Biochemist: A phenylalanine sits among the aliphatic side chains of a helical surface on our target, a bromo domain-containing protein from Malvaceae. Facing it is a 70-residue minibinder.

Target sequence: MEAKDGTGYKNVREIYADVRLVFKNAMKYNDERHDVHIMAKTLLEKFEEKWLQLLPKVAEEEKRQVEDEAKSQIDMKLAQEAAHANMARELSNEQYVISS

Starting binder: SREELRRRARRILEFIRRAASRDGSSKSKFVRQVADQLEKMVDRPSREGMIEFLLEMAEVLAEVYRRFSQ

Predicted starting complex, target first:
Amino acid sequence: MEAKDGTGYKNVREIYADVRLVFKNAMKYNDERHDVHIMAKTLLEKFEEKWLQLLPKVAEEEKRQVEDEAKSQIDMKLAQEAAHANMARELSNEQYVISS
Amino acid sequence: SREELRRRARRILEFIRRAASRDGSSKSKFVRQVADQLEKMVDRPSREGMIEFLLEMAEVLAEVYRRFSQ
């Protein structure tokens, strides 16, 4: 498991979903004219506003994370291939020296 | 720093929770529920930008509660 975000792997989308659910439930179970419903609606609106501001950063961060992971796998594969090639080269050289 | 931002967010959320625990109104119970949820999220290890977002949400919660507490 990669340490993409330290030990706190819960991403912002999970936070968004959890908080959104709290407000939605408050609105669902309280009448539109109730103070709790109005408070939850106000909080949800402000929360959605902040989420929209954060969203481009979240998308860019996710894209970068995917690219970094792909590059790391490619780098590891290339290192393994280089090690195999070097080992094959070393074995060939030993055989040649012994024959000569 | 991340830990400084966490401390600030916790401080705001604890202040809200204390203020909301002084009565048993539905508004106060709801505000405590939100503060508890946000505090759980602040305590999770996360990136600095995420903690800043949560700090902003704590400040919004305080402002909304103050308006509705009259």
């Amino acid at each position: 498991m990669e340490a993409k975000d330290g030990t706190g792997y819960k991403n912002v989308r999970e936070i968004y979903a959890d908080v959104r659910l709290v407000f939605k439930n408050a609105m669902k179970y309280n009448d539109e004219r109730h103070d709790v419903h109005i408070m939850a609606k106000t909080l949800l609106e402000k929360f959605e506003e902040k989420w929209l501001q954060l969203l481009p950063k979240v998308a860019e961060e996710e894209k970068r994370q995917v690219e970094d992971e792909a590059k790391s796998q490619i780098d590891m594969k290339l290192a393994q291939e280089a090690a195999h090639a070097n080992m094959a080269r070393e074995l060939s050289n030993e055989q040649y020296v012994i024959s000569s | 720093s991340r830990e400084e931002l966490r401390r600030r967010a916790r401080r705001i959320l604890e202040f809200i929770r204390r203020a909301a625990s002084r009565d048993g109104s539905s508004k106060s119970k709801f505000v405590r529920q939100v503060a508890d949820q946000l505090e759980k999220m602040v305590d999770r290890p996360s990136r600095e930008g995420m903690i800043e977002f949560l700090l902003e949400m704590a400040e919004v919660l305080a402002e909304v509660y103050r308006r509705f507490s009259q």

How should I read the effects of mutating this binder?

Structural biologist: Every structure is a prediction, and every effect on binding comes from a computed interface score rather than an experiment. Each mutant is made from the current lead and compared with it, beginning with the starting binder.

Biochemist: What happens with M41→R?

Structural biologist: M41, on the binder's second helix, rests against target I15 and V19. The mutation is computed to be highly unfavorable, and no reliable pose emerges. Arginine probably fits poorly because it brings a charge to a hydrophobic patch.

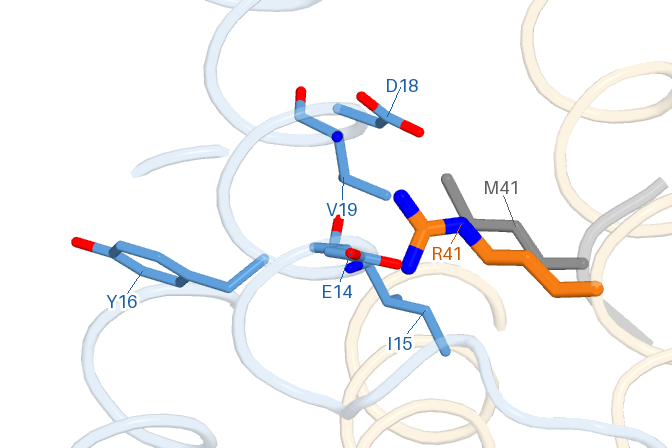
M41→R overlaid on the earlier pose near target I15, D18 and V19, with the old side chain gray, the new one orange and target residues blue. These views use one predicted model apiece and draw its polar contacts as dashes; the discussion ignores those that don't recur across predictions.

Biochemist: And P45→H, in the binder's loop?

Structural biologist: The proline touches target T7. With histidine, the score is essentially unchanged. H45 lies against target Y9 and I15, while binder V64 trades target M39 for T42, so the contacts seem to be exchanged without net benefit.

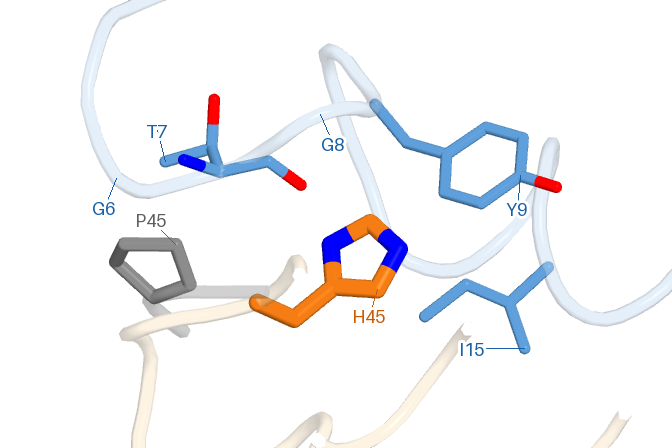
P45→H beside target T7, Y9 and I15.

Biochemist: What about P45→D?

Structural biologist: Replacing that same proline next to target T7 is again neutral by the score. Aspartate only grazes target G8 and I15, which suggests that this loop position can accommodate a charge.

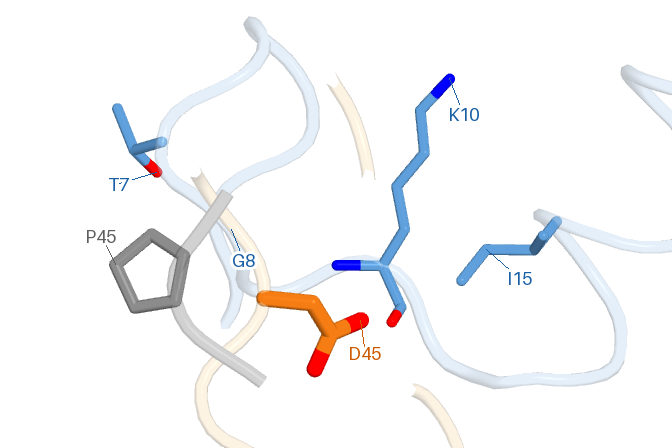
P45→D with target T7, G8, K10 and I15.

Biochemist: How does K27→L fare?

Structural biologist: K27, on the second helix, contacts target M39 and forms a salt bridge with target D35. The mutant is inferior by the score. Leucine meets target D35, V36 and M39, and binder V64 and Y65 pick up target T42 and M39, respectively. Placing a nonpolar group beside the aspartate may cost more than the extra packing returns.

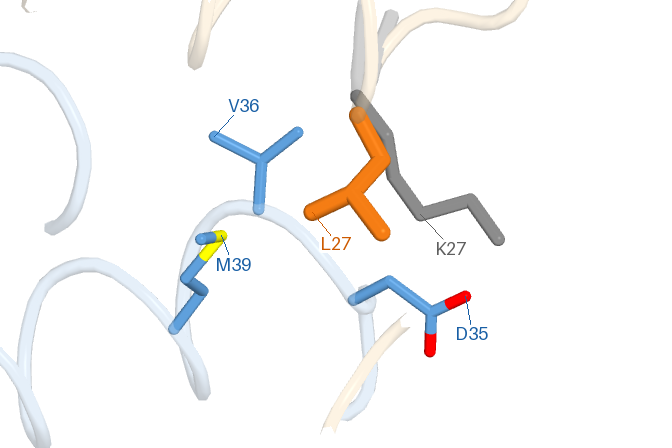
K27→L facing target D35, V36 and M39.

Biochemist: What does F30→Y + R44→V do?

Structural biologist: Both are on the second helix. F30 nestles among target F23, A26, V36, M39, A40 and L43, whereas R44 just brushes target K10. The pair brings a large predicted loss, with no dependable placement of the binder. I can't assign that to either mutation alone.

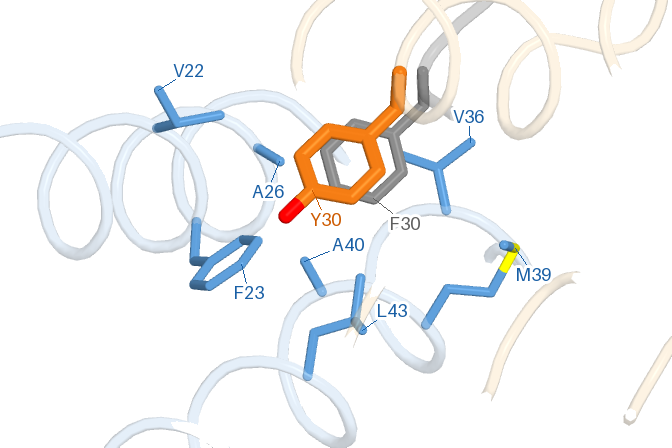
F30→Y superimposed on the earlier pose among target F23, A26, V36 and M39.

Biochemist: And F30→H by itself?

Structural biologist: This replaces the phenyl ring in that same hydrophobic pocket, and the modelled interface deteriorates sharply. The pose is uncertain, but a smaller, more polar ring plausibly fills the pocket less well.

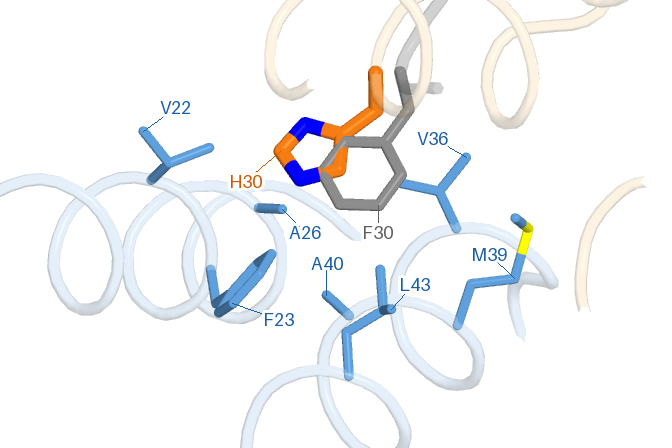
F30→H on the earlier pose, with target F23, V36, M39 and L43.

Biochemist: What about Y65→H, on the binder's third helix?

Structural biologist: Y65 has no consistent contact with the target. Even so, the mutant is far inferior by the score and has no trustworthy pose. The contacts don't explain this; perhaps the tyrosine supports the binder's own structure.

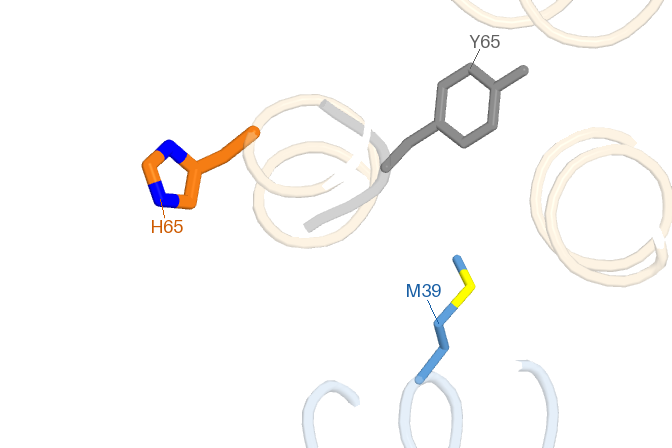
Y65→H overlaid on the earlier pose near target M39.

Biochemist: How about M57→D?

Structural biologist: M57, also on the third helix, leans on target F47. Aspartate is computed to be strongly unfavorable, leaving the binding arrangement unresolved. Burying a short, charged side chain against an aromatic ring is probably costly.

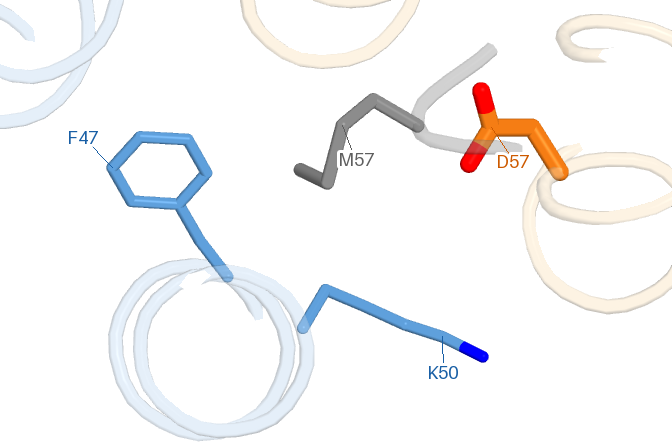
M57→D on the earlier pose beside target F47 and K50.

Biochemist: What comes of F30→Y + L38→E?

Structural biologist: F30 occupies the pocket beside target F23, while L38, on the same binder helix, makes no lasting target contact. The predicted loss is large, and the binder finds no convincing position. Glutamate might disturb the binder's own packing, but the two effects aren't separated here.

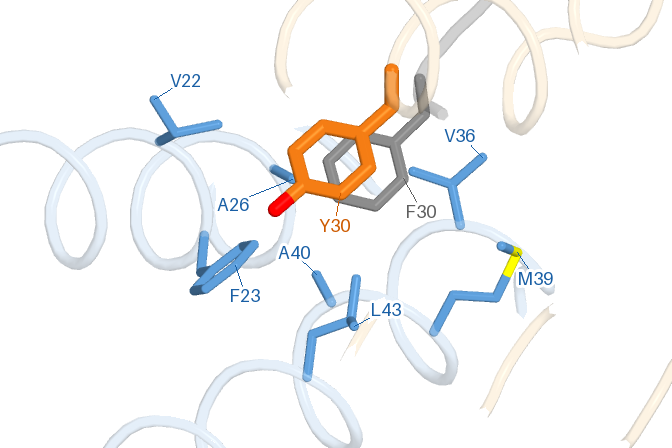
F30→Y laid over the earlier pose near target V22, F23, A26 and A40.

Biochemist: And V34→Y?

Structural biologist: V34, a helical turn from binder F30, sits against target F23. The modelled interface deteriorates severely. There is no reliable pose to inspect, though tyrosine may simply be too bulky for a space that suits valine.

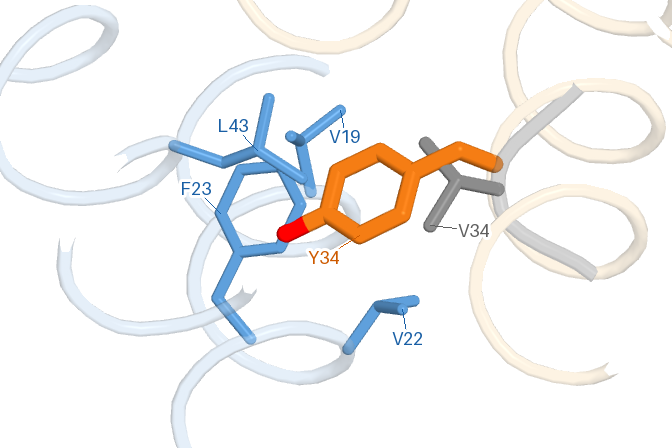
V34→Y on the earlier pose with target V19, V22, F23 and L43.

Biochemist: What does F30→P give?

Structural biologist: It removes the ring lying between target F23, V36 and M39, and is computed to be very unfavorable. No clear pose results. Proline likely leaves the pocket underfilled and, lacking a backbone NH, may also distort the helix.

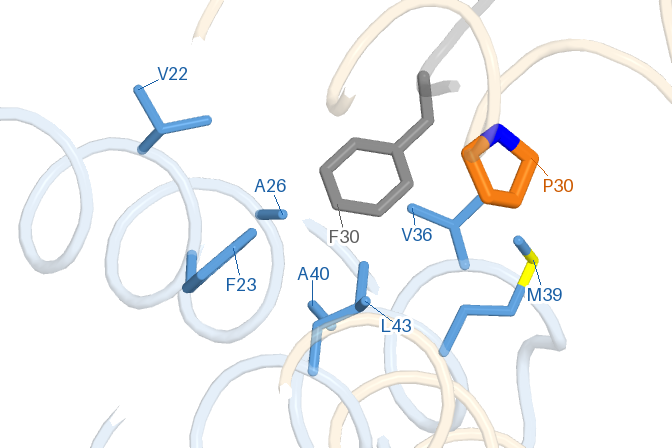
F30→P superimposed on the earlier pose among target F23, V36 and M39.

Biochemist: How does Y65→S compare with the current lead?

Structural biologist: The tyrosine, again, has no steady partner on the target. Serine is far inferior by the score, with the pose undetermined. Together with histidine, this hints that the position needs a large, fairly hydrophobic ring.

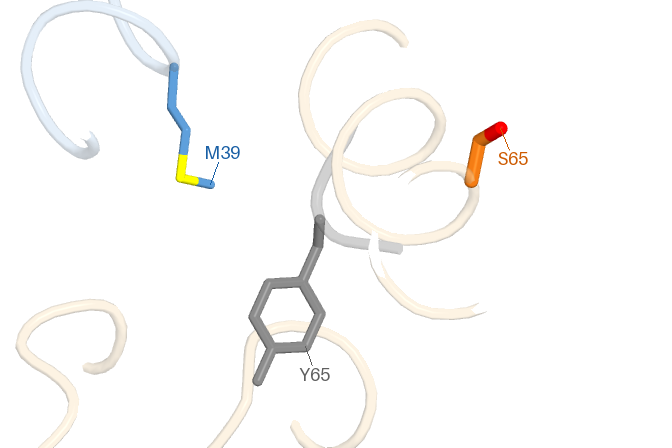
Y65→S on the earlier pose near target M39.

Biochemist: And F53→K?

Structural biologist: F53, on the third helix, lies against target F47, K50 and L54. Lysine produces a large predicted loss and no credible pose. It presumably sacrifices aromatic packing while putting a positive charge near target K50.

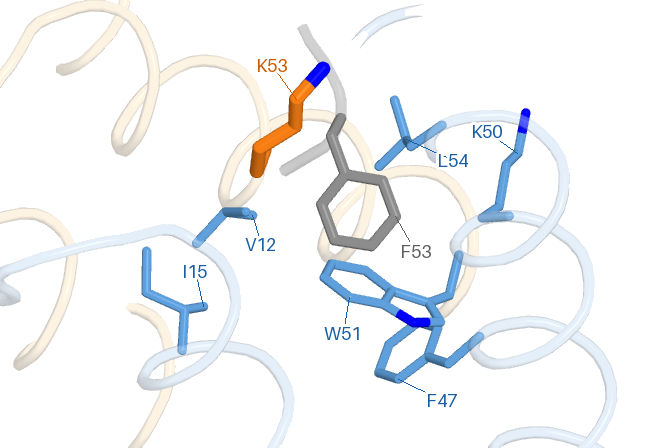
F53→K with target F47, K50, W51 and L54.

Biochemist: What about M57→Q?

Structural biologist: The methionine's partner is target F47, and with glutamine the score stays about level. Q57 keeps that contact. Binder F53 shifts from target K50 to V12 and I15, binder P45 reaches target I15, and the salt bridges from binder K27 and E56 disappear. Unlike aspartate, glutamine is neutral and close to methionine in length, which may explain the tolerance.

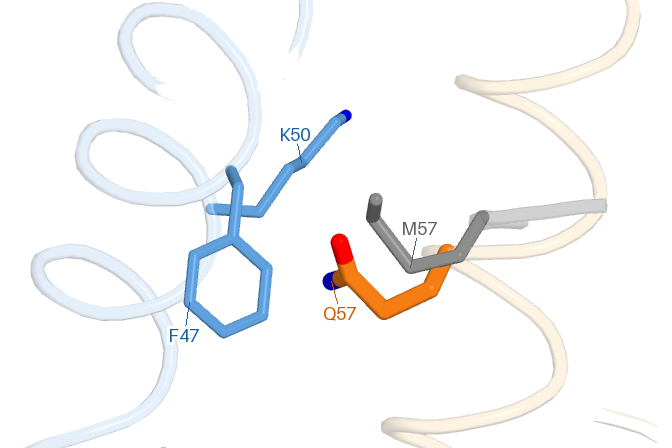
M57→Q beside target F47 and K50.

Biochemist: What is the effect of E56→F?

Structural biologist: E56, on the third helix, makes a salt bridge with target K50. The mutation is computed to be unfavorable. F56 still lies against that lysine, without pairing charges. Binder F53 shifts as in the previous mutant, K27 loses its bridge, and V64 moves from target M39 to T42. Since M57→Q loses both bridges harmlessly, a bulky nonpolar ring at this position may be the problem.

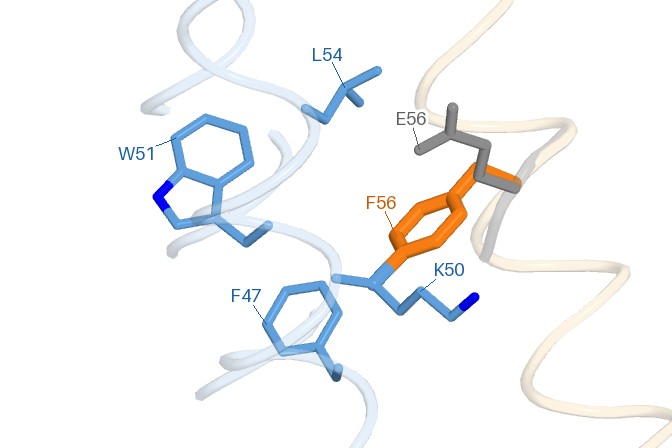
E56→F near target K50 and L54, with the old binder laid onto the new pose.

Biochemist: And F30→Y + V34→P?

Structural biologist: Both original residues touch target F23, with F30 filling the adjoining pocket. The modelled interface deteriorates greatly, and no pose can be trusted. A proline within the helix is a plausible cause, though this pair doesn't isolate it.

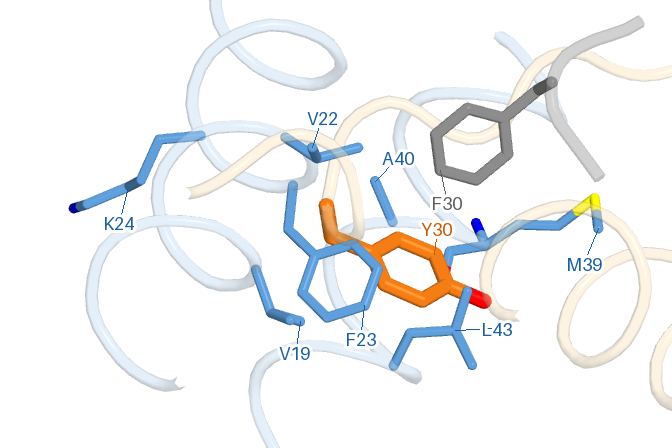
F30→Y overlaid on the earlier pose near target V22, F23, M39 and L43.

Biochemist: What happens with P45→T?

Structural biologist: In the current lead, still the starting binder, P45 touches target T7. This mutant is superior by the score and becomes the current lead. Threonine only skims target Y9 and I15, but neighboring binder R44 gains a backbone-to-backbone hydrogen bond with Y9. Binder F53 exchanges target K50 for I15, and V60 picks up K50. Meanwhile, binder K27 loses its salt bridge and F30 loses target L43. Threonine may let the loop settle against the target backbone in a way that proline, histidine and aspartate don't.

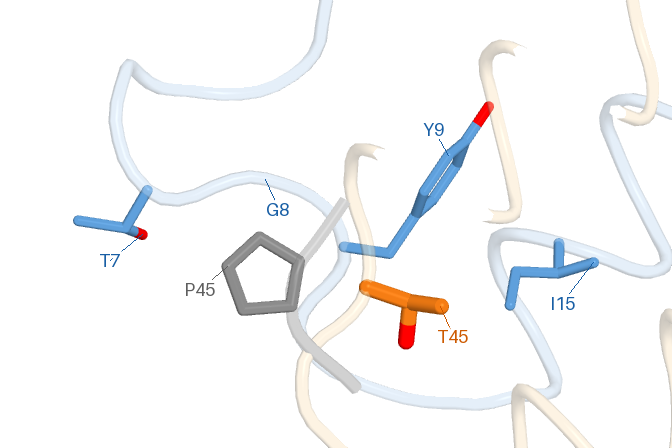
P45→T alongside target T7, G8, Y9 and I15.

Biochemist: With T45 in place, what about E56→D + Y65→W?

Structural biologist: In this lead, E56 makes only glancing contact with target K50, as does Y65 with target M39. The modelled interface improves, so both mutations are carried forward. D56 now rests against K50 and W65 against M39, and binder F30 regains target L43. The shorter acid may suit the lysine, and the broad indole may cover the methionine better, but neither can be credited separately.

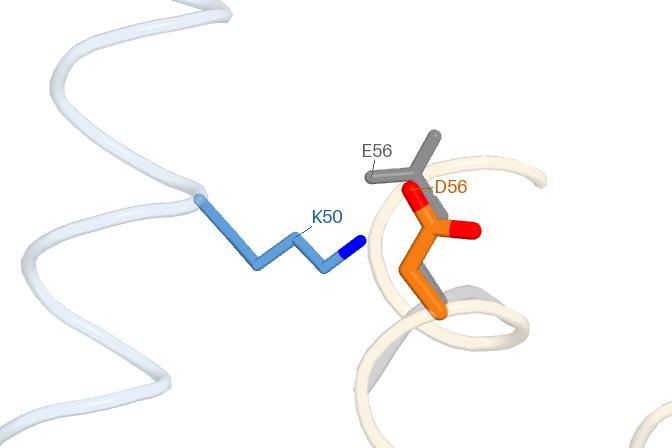
E56→D next to target K50.

Biochemist: And F30→Y on that background?

Structural biologist: Here F30 contacts target A26, V36, M39, A40 and L43. Tyrosine gives a predicted gain and is kept. It hydrogen-bonds to the backbone of target V22 while staying against A26, V36 and A40. Binder R47 also gains a salt bridge with target D68, and binder K27 leaves target D35. The likely advantage is a hydroxyl that finds a polar partner in a mostly nonpolar pocket. The earlier Y30 mutants all carry a second mutation and lack T45, D56 and W65, so either difference could account for their predicted losses.

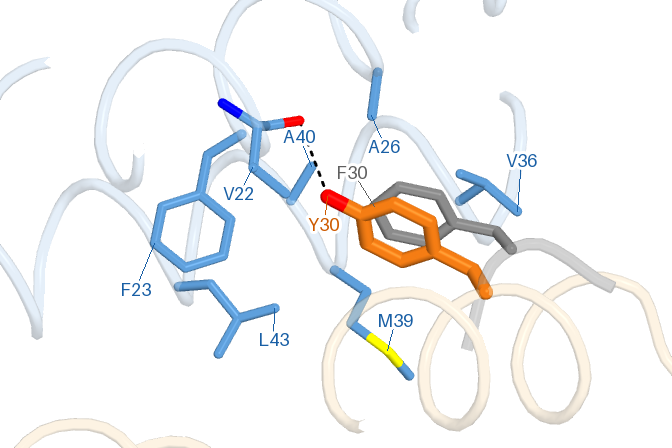
F30→Y among target V22, A26, V36 and A40.

Biochemist: Which design is best overall?

Structural biologist: The one carrying F30→Y + P45→T + E56→D + Y65→W. It is far superior to the start by the score, and its interface is predicted with confidence.

Final binder: SREELRRRARRILEFIRRAASRDGSSKSKYVRQVADQLEKMVDRTSREGMIEFLLDMAEVLAEVWRRFSQ

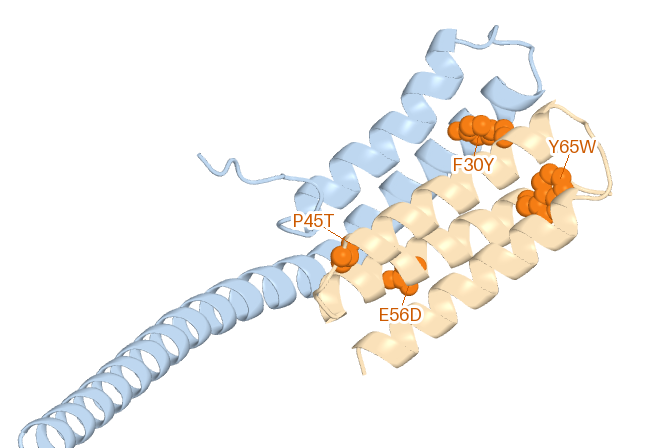
The whole final complex, with the target pale blue, the binder pale orange and the side chains that differ from the start as orange spheres.

Biochemist: So what does this target want from a binder?

Structural biologist: The predictions favor a hydrophobic face spread across two helices. On the binder's second helix, that means a six-membered aromatic ring at 30, with tyrosine preferred in the final background, where it reaches the backbone of target V22. It also means a compact residue like valine at 34 against target F23, and a nonpolar one like methionine at 41 by target V19.

On the third helix, they favor phenylalanine at 53 near target F47 and L54, a long uncharged side chain at 57, and a large aromatic at 65 beside target M39. Binder L61, V64 and F68 extend that face across target I38, M39, T42 and L43, though no mutant tests them.

Around the edges, the favored design has threonine at 45, beside the backbone hydrogen bond to target Y9, along with lysine at 27, an acid at 56, and R47 paired with target E61 and D68. The predictions argue against the charged replacements at binder 41, 53 and 57, histidine or proline at 30, bulk at 34, smaller polar residues at 65, and hydrophobic swaps at 27 and 56. They also suggest that a mutation from an unfavorable pair can be worth revisiting alone once the rest of the interface has changed.